Student: The target is a putative tail fiber protein from Bacillota, containing a gp53-like C-terminal domain.

Target sequence: MVYPNTQWGVGGQDNVVKTEVTFPIRFTRLFIANAIDAYWSGSDTPRYFANSVSESNNTKAVFVASDRYAASYYWFALGII

Starting antibody Fv, numbered sequentially along each chain: VH: EVQLVESGGGLVQPGGSLRLSCAASEFTSIVLADSWVRQAPGKGLEWVSVIYLGNLTSYADSVKGRFTISRDSSKNTLYLQMNSLRAEDTAVYYCARLGQGPPDYYWGQGTLVTVSS VL: DIQMTQPPSPLFASVGDRVTITCRASQSIRDSLAWYQQKPGKAPKLLIYKASTLQSGVPSRFSGSGSETEFTLTISSLQPDDFATYYCQQRYSNTWTFGQGTKVEIK

Predicted structure:
Amino acid sequence: MVYPNTQWGVGGQDNVVKTEVTFPIRFTRLFIANAIDAYWSGSDTPRYFANSVSESNNTKAVFVASDRYAASYYWFALGII
Amino acid sequence: EVQLVESGGGLVQPGGSLRLSCAASEFTSIVLADSWVRQAPGKGLEWVSVIYLGNLTSYADSVKGRFTISRDSSKNTLYLQMNSLRAEDTAVYYCARLGQGPPDYYWGQGTLVTVSS
Amino acid sequence: DIQMTQPPSPLFASVGDRVTITCRASQSIRDSLAWYQQKPGKAPKLLIYKASTLQSGVPSRFSGSGSETEFTLTISSLQPDDFATYYCQQRYSNTWTFGQGTKVEIK
Repeated sequence: MVYPNTQWGVGGQDNVVKTEVTFPIRFTRLFIANAIDAYWSGSDTPRYFANSVSESNNTKAVFVASDRYAASYYWFALGII
Repeated sequence: EVQLVESGGGLVQPGGSLRLSCAASEFTSIVLADSWVRQAPGKGLEWVSVIYLGNLTSYADSVKGRFTISRDSSKNTLYLQMNSLRAEDTAVYYCARLGQGPPDYYWGQGTLVTVSS
Repeated sequence: DIQMTQPPSPLFASVGDRVTITCRASQSIRDSLAWYQQKPGKAPKLLIYKASTLQSGVPSRFSGSGSETEFTLTISSLQPDDFATYYCQQRYSNTWTFGQGTKVEIK
């Protein structure tokens, strides 16, 4: 039986659309990574992310945001350690 | 409900340093951002700095390189380290907090910083 | 940085007047604009966020409109308690710049 490991955190980017997070623990196989804006709906503009699969690897995830001011986002990654 | 109380203001000579503190009376469920805003006597509001969830920071050009925003989450306290102070830094300094939930936007009452010989 | 411009102060008005205060951004900020009221010796008070959403506890005579670069705060019928200075602030970028403020004074 194989159990996937989850890693997660908070990231941010300023004045760029591309951002990356370094995993606390290197995966032997990354399955998926995603990011969700730490947005409060009454306060700010919501931002959205795409995971750049080609630029992500076992040590990092790369995200492309909908604009350049995703100051706080939650991220997670699933894989095998 | 949540109260923010600034402290650490006072009189300081040009070139001096001060550290401002902003204590919150209770935790909000999530703090999206904490900020410092200042107001020189008889002048308008000037945004100084922000620290976001995840610790991204940003500064106004007028203070960049001289001021540092930080926080201690275990003490629910925001800080502003002000170095190389100038006469134009004289102002009332407010802290402000943007919390998650209903839009909870809190301001402290301010602390006066006076920079003069 | 995104500059926020408010028209020159003061704005003179009488109790009962409809008061309109404008704010212009140097680039699109979508709807990421807040309005504050400040009285002498007091901390600013949030009135409106996200351009048009009224903060809890704020009288319904206050309203906000606009998006992108042009924004308006309206007081439908000015009350004695409304003589104050009003600031706009953008929170679209990571530098939360304010406008210069518009002081509403008794005519």

All structures and binding outcomes here are computed predictions, not measurements.

Do aspartate in place of heavy-chain Leu98, proline in place of heavy-chain Gly101 and lysine in place of light-chain Asp31 improve binding, or are they a liability?

Tutor: Neither; predicted binding is about the same, so the start remains the baseline. Asp98 hydrogen-bonds to target Ser41 and Lys31 meets target Asp44, but heavy-chain Leu32 leaves target Trp40 for Tyr39. Gains and losses may cancel.

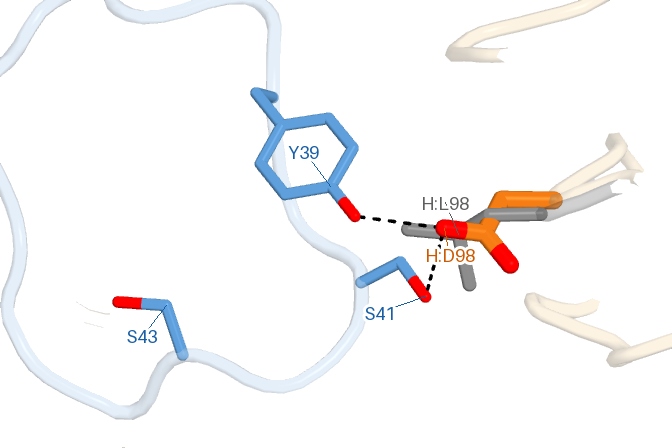
Aspartate in place of heavy-chain Leu98, with the old side chain gray, the new one orange, and target Tyr39, Ser41 and Ser43 blue. In every panel, a dashed line is a polar contact in that particular model; a bond that most other predictions lack is treated as absent in the text.

Student: Label asparagine in place of light-chain Tyr92, with methionine in place of light-chain Ser93, as gain, loss or neutral.

Tutor: A predicted loss. Tyr92 lay against target Thr45 and Tyr69 and hydrogen-bonded to Asp67. Losing its ring may matter, but the mutant cannot be placed reliably.

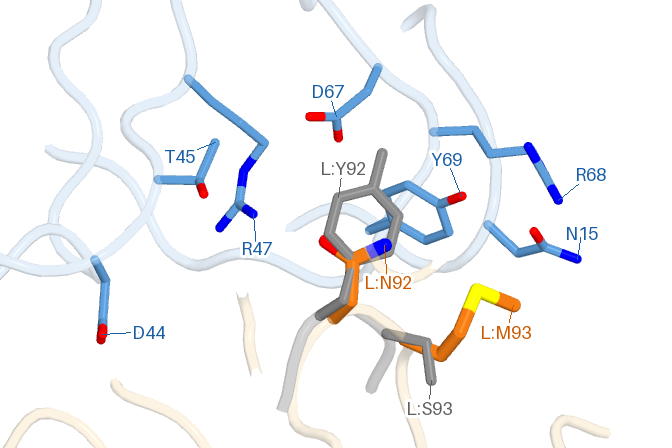
Asparagine and methionine in place of light-chain Tyr92 and Ser93, with target Thr45, Asp67 and Tyr69.

Student: Could asparagine in place of heavy-chain Gly101, tryptophan in place of light-chain Tyr49 and glutamine in place of light-chain Arg91 cost some grip?

Tutor: Yes, the modelled grip loosens. Gln91 reaches target Trp40, but Trp49 only grazes target Gly42, where tyrosine rested. Light-chain Asp31 also approaches target Asp44, possibly causing repulsion.

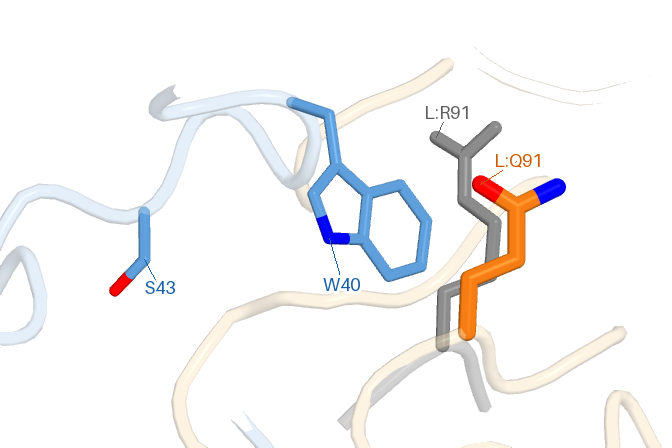
Glutamine in place of light-chain Arg91, with target Trp40 and Ser43.

Student: What would you expect from serine in place of heavy-chain Gly54 and valine in place of heavy-chain Pro102?

Tutor: Expect stronger binding, probably; this becomes the baseline. In CDR-H2, glycine merely brushed target Val10, whereas serine hydrogen-bonds with target Ser72 and the Ala71 backbone. Val102 only skims target Trp40, though neither substitution is isolated here.

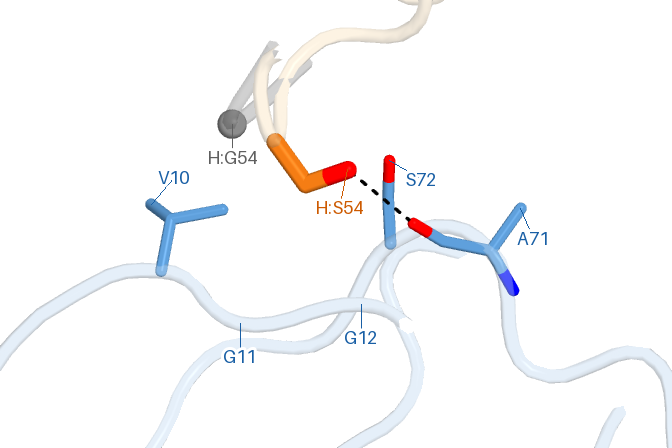
Serine in place of heavy-chain Gly54, with target Gly11, Ala71 and Ser72.

Student: Do valine in place of heavy-chain Leu56 and arginine in place of heavy-chain Ser58 make a weaker binder?

Tutor: No, a stronger one is predicted, and both join the baseline. The smaller valine trades contacts with target Gln13, Asp14 and Ala71 for Gly12. The long, positive arginine forms a salt bridge with Asp14, which serine scarcely reached.

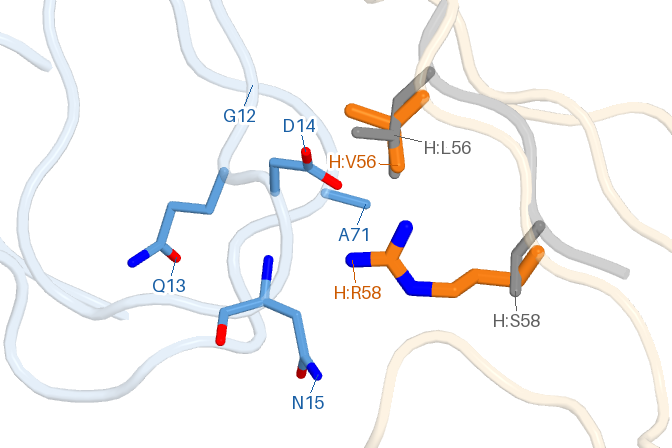
Valine and arginine in place of heavy-chain Leu56 and Ser58, with target Gly12 and Asp14.

Student: On the heavy chain, do phenylalanine in place of Tyr52, glycine in place of Ser54 and tyrosine in place of Arg58 help, or are they a liability?

Tutor: They are a large predicted liability. Phe52 still meets target Ala71, but serine's hydrogen bonds and arginine's salt bridge vanish. Tyr58's bonds to the target backbone at Gln13 and Asn15 apparently cannot compensate.

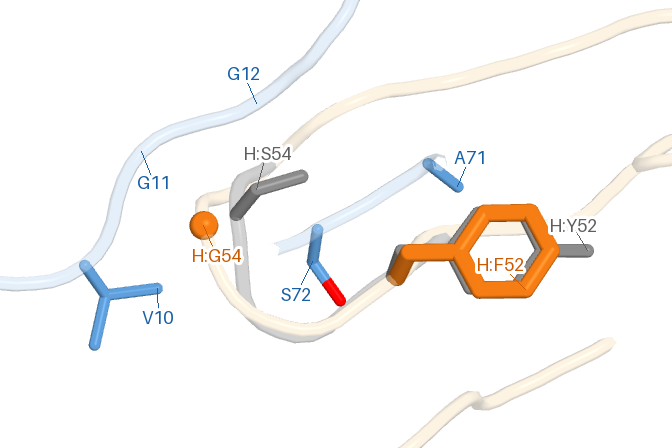
Glycine and phenylalanine in place of heavy-chain Ser54 and Tyr52, with target Ala71 and Ser72.

Student: Gain, loss or neutral: tryptophan in place of heavy-chain Val56, with leucine in place of light-chain Lys50?

Tutor: A large computed loss. The bulky Trp56 lies against target Gln13 and Asp14 instead of Gly12. Leu50 loses lysine's hydrogen bond to target Tyr39 and sets a hydrophobic group beside target Asp44, plausibly a poor match.

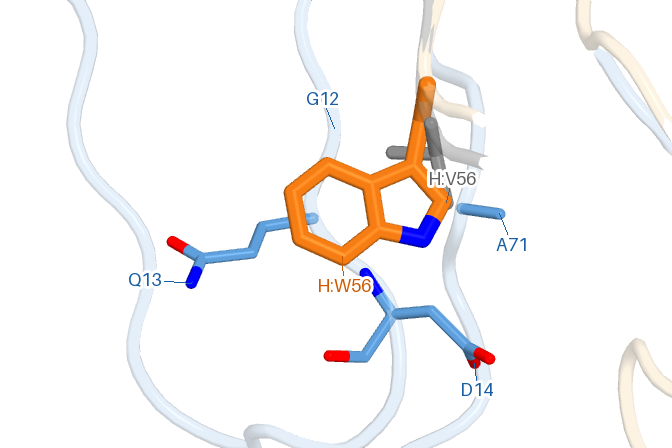
Tryptophan in place of heavy-chain Val56, with target Gly12, Gln13 and Asp14.

Student: Could asparagine in place of heavy-chain Tyr52 and leucine in place of light-chain Arg91 loosen the grip?

Tutor: Yes, the predicted grip loosens greatly. Asn52 hardly reaches target Ala71, where the ring sat, and Leu91 exchanges target Trp40 and Ser43 for a backbone hydrogen bond with Tyr39. The binder shifts, and heavy-chain Ser54 loses some contact with target Ser72.

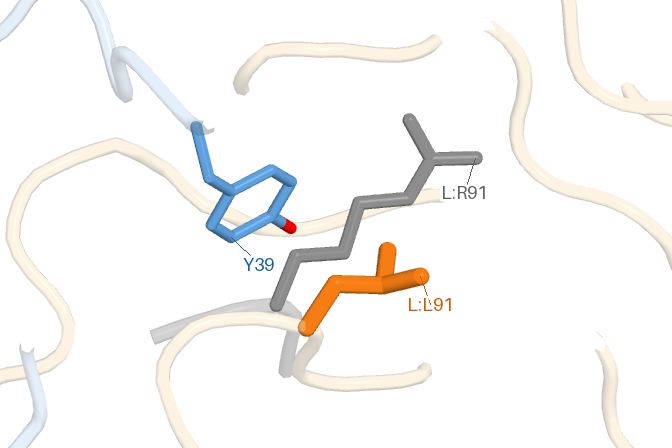
Leucine in place of light-chain Arg91 near target Tyr39, with the old binder overlaid on the new pose.

Student: What should I expect from glycine in place of heavy-chain Ser54, serine in place of heavy-chain Arg58 and arginine in place of light-chain Asn94?

Tutor: Expect much weaker binding. Arg94 takes over the salt bridge to target Asp14, but glycine again gives up the hydrogen bonds at target Ala71 and Ser72, a likely contributor.

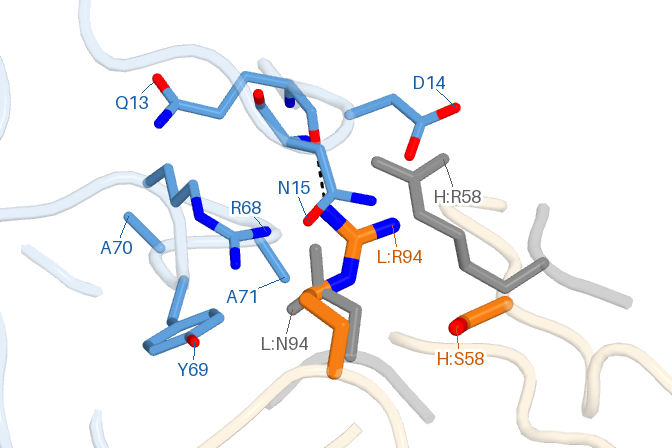
Arginine in place of light-chain Asn94 and serine in place of heavy-chain Arg58, with target Gln13 and Asp14.

Student: Do methionine in place of heavy-chain Leu98 and glutamine in place of heavy-chain Tyr105 weaken binding?

Tutor: Yes, modelled binding is weaker. Both original CDR-H3 residues leaned on target Trp40. Neither flexible replacement keeps a steady contact, presumably leaving that ring less covered.

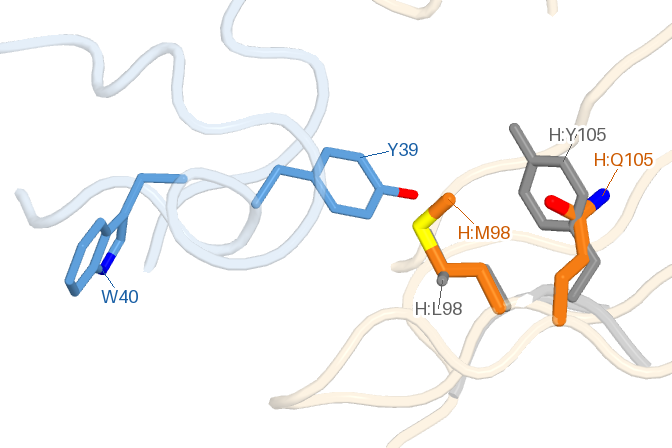
Methionine and glutamine in place of heavy-chain Leu98 and Tyr105, with target Tyr39 and Trp40.

Student: On the heavy chain, are phenylalanine in place of Leu32, aspartate in place of Leu98 and phenylalanine in place of Tyr105 an improvement or a liability?

Tutor: A predicted liability. Phe32 and Asp98 still touch target Trp40, but Phe105 does not, and heavy-chain Val102 loses the backbone hydrogen bond it makes to Trp40 in the baseline.

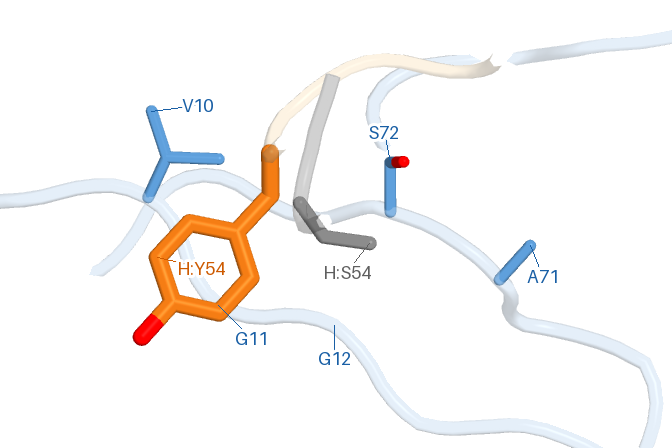
Tyrosine in place of heavy-chain Ser54, with target Ala71 and Ser72.

Student: That caption names a different mutant. How would you label tyrosine in place of heavy-chain Ser54, with serine in place of light-chain Tyr49: gain, loss or neutral?

Tutor: A large predicted loss; this mutant comes just before the Phe32 one, on the same baseline. It has no reliable pose. Tyrosine may be too large for serine's site at target Ala71 and Ser72, while Ser49 lacks the ring that covered target Gly42. The Phe32 mutant that follows it suffers less.

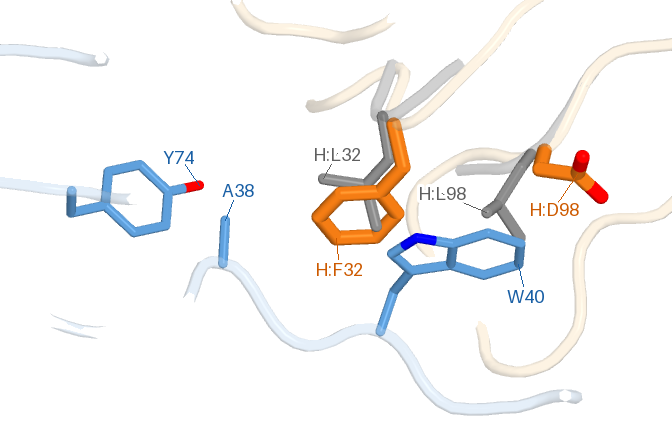
Phenylalanine and aspartate in place of heavy-chain Leu32 and Leu98, with target Trp40 and Tyr74.

Student: Could methionine in place of heavy-chain Tyr52, glycine in place of heavy-chain Asp104 and leucine in place of light-chain Arg30 cost some grip?

Tutor: Yes, the computed grip loosens. Met52 keeps target Ala71 and adds Tyr39, but heavy-chain Leu98, Val102 and Tyr105 lose contacts with target Trp40. Perhaps glycine makes their loop too flexible.

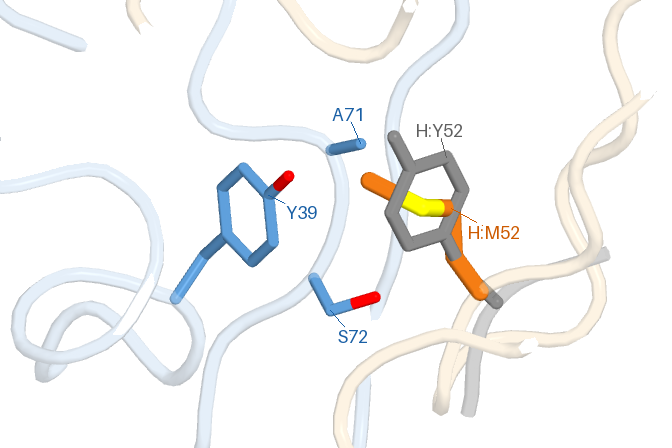
Methionine in place of heavy-chain Tyr52, with target Tyr39 and Ala71.

Student: What would you expect from phenylalanine in place of heavy-chain Arg58 and proline in place of light-chain Tyr49?

Tutor: Expect weaker binding, likely. The uncharged Phe58 rests on target Asn15 but cannot form the Asp14 salt bridge, and Pro49 loses target Gly42.

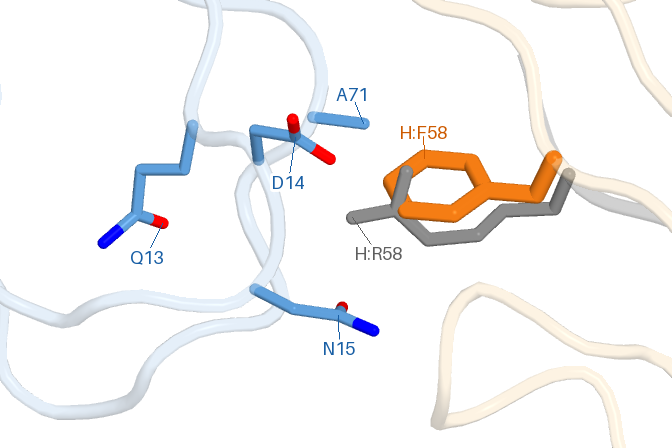
Phenylalanine in place of heavy-chain Arg58, with target Asp14 and Asn15.

Student: Do isoleucine in place of heavy-chain Ser54 and lysine in place of heavy-chain Arg58 make a weaker binder?

Tutor: Yes, far weaker in the prediction. Lysine preserves the bridge to target Asp14. Isoleucine touches target Val10, Ala38, Ser72 and Tyr74, but serine's hydrogen bonds disappear and the binder shifts, suggesting that hydrophobic bulk cannot replace them.

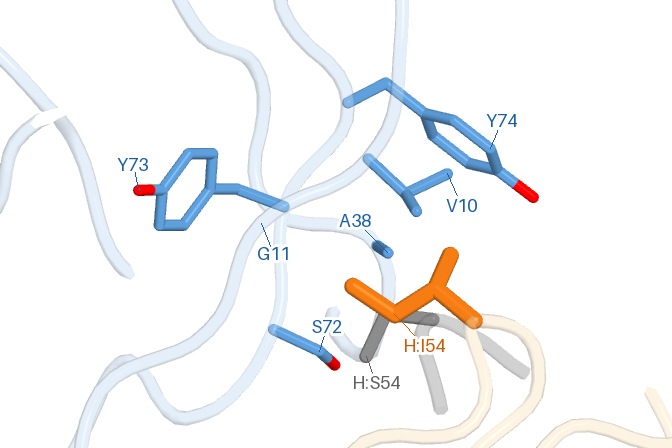
Isoleucine in place of heavy-chain Ser54 near target Val10, Ser72 and Tyr74, with the old binder overlaid on the new pose.

Student: Do glutamate in place of heavy-chain Leu98, threonine in place of light-chain Ser93 and arginine in place of light-chain Asn94 improve binding, or are they a liability?

Tutor: They improve predicted binding, and all are kept. Where asparagine touched target Tyr69 and Ala71, Arg94 forms salt bridges with target Asp37 and Asp44 and bonds to the Thr45 and Ala70 backbones, despite nearby target Arg47. Glu98 meets target Tyr39 instead of Trp40, and Thr93 stays on Tyr69. Arg94 also appeared in a losing mutant, so its value may depend on context.

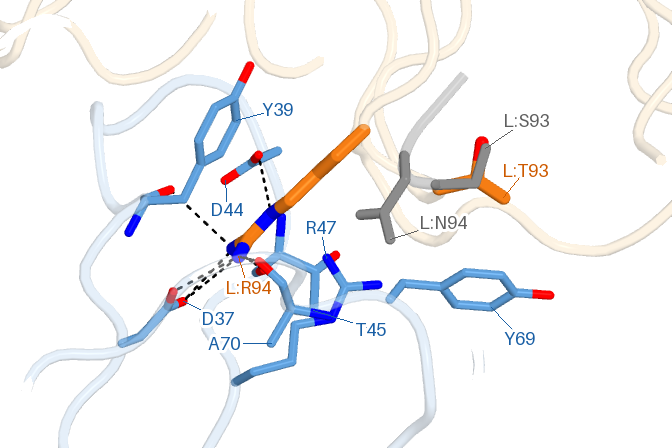
Arginine and threonine in place of light-chain Asn94 and Ser93, with target Asp37, Asp44 and Tyr69.

Student: Which design is best overall?

Tutor: This one, predicted to bind far better than the start. It carries heavy-chain Ser54, Val56, Arg58, Glu98 and Val102, with light-chain Thr93 and Arg94.

Its sequence: VH: EVQLVESGGGLVQPGGSLRLSCAASEFTSIVLADSWVRQAPGKGLEWVSVIYLSNVTRYADSVKGRFTISRDSSKNTLYLQMNSLRAEDTAVYYCAREGQGVPDYYWGQGTLVTVSS VL: DIQMTQPPSPLFASVGDRVTITCRASQSIRDSLAWYQQKPGKAPKLLIYKASTLQSGVPSRFSGSGSETEFTLTISSLQPDDFATYYCQQRYTRTWTFGQGTKVEIK

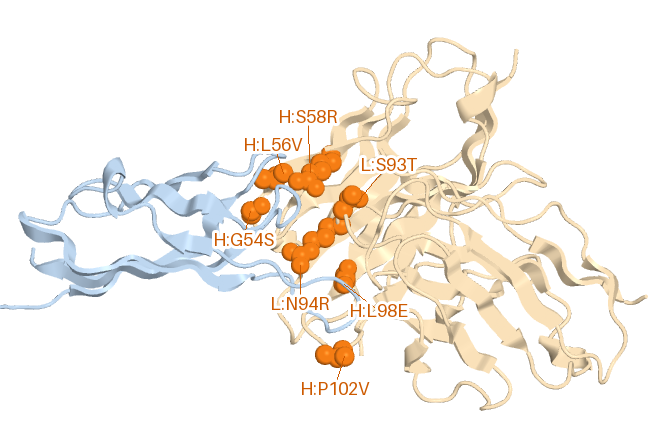
The final complex, with the target pale blue, the binder pale orange and side chains differing from the start as orange spheres.

Student: What does this target want from a binder?

Tutor: On the heavy chain, the predictions favor a small hydrogen-bonding serine at 54 against target Ala71 and Ser72, flanked by aromatic Tyr52 and compact Val56. They also favor Arg58 near target Gln13 and Asp14, though it ends up bonding to the Gln13 backbone instead of forming a salt bridge.

On the light chain, they favor rings at Tyr49 and Tyr92, Lys50 beside target Gly42, and positive Arg94 reaching target Asp37 and Asp44.

They disfavor glycine or bulk at heavy-chain 54, uncharged residues at heavy-chain 58, and surrendering contacts around target Trp40 without compensation. Because the substitutions come in groups, each individual preference remains an inference.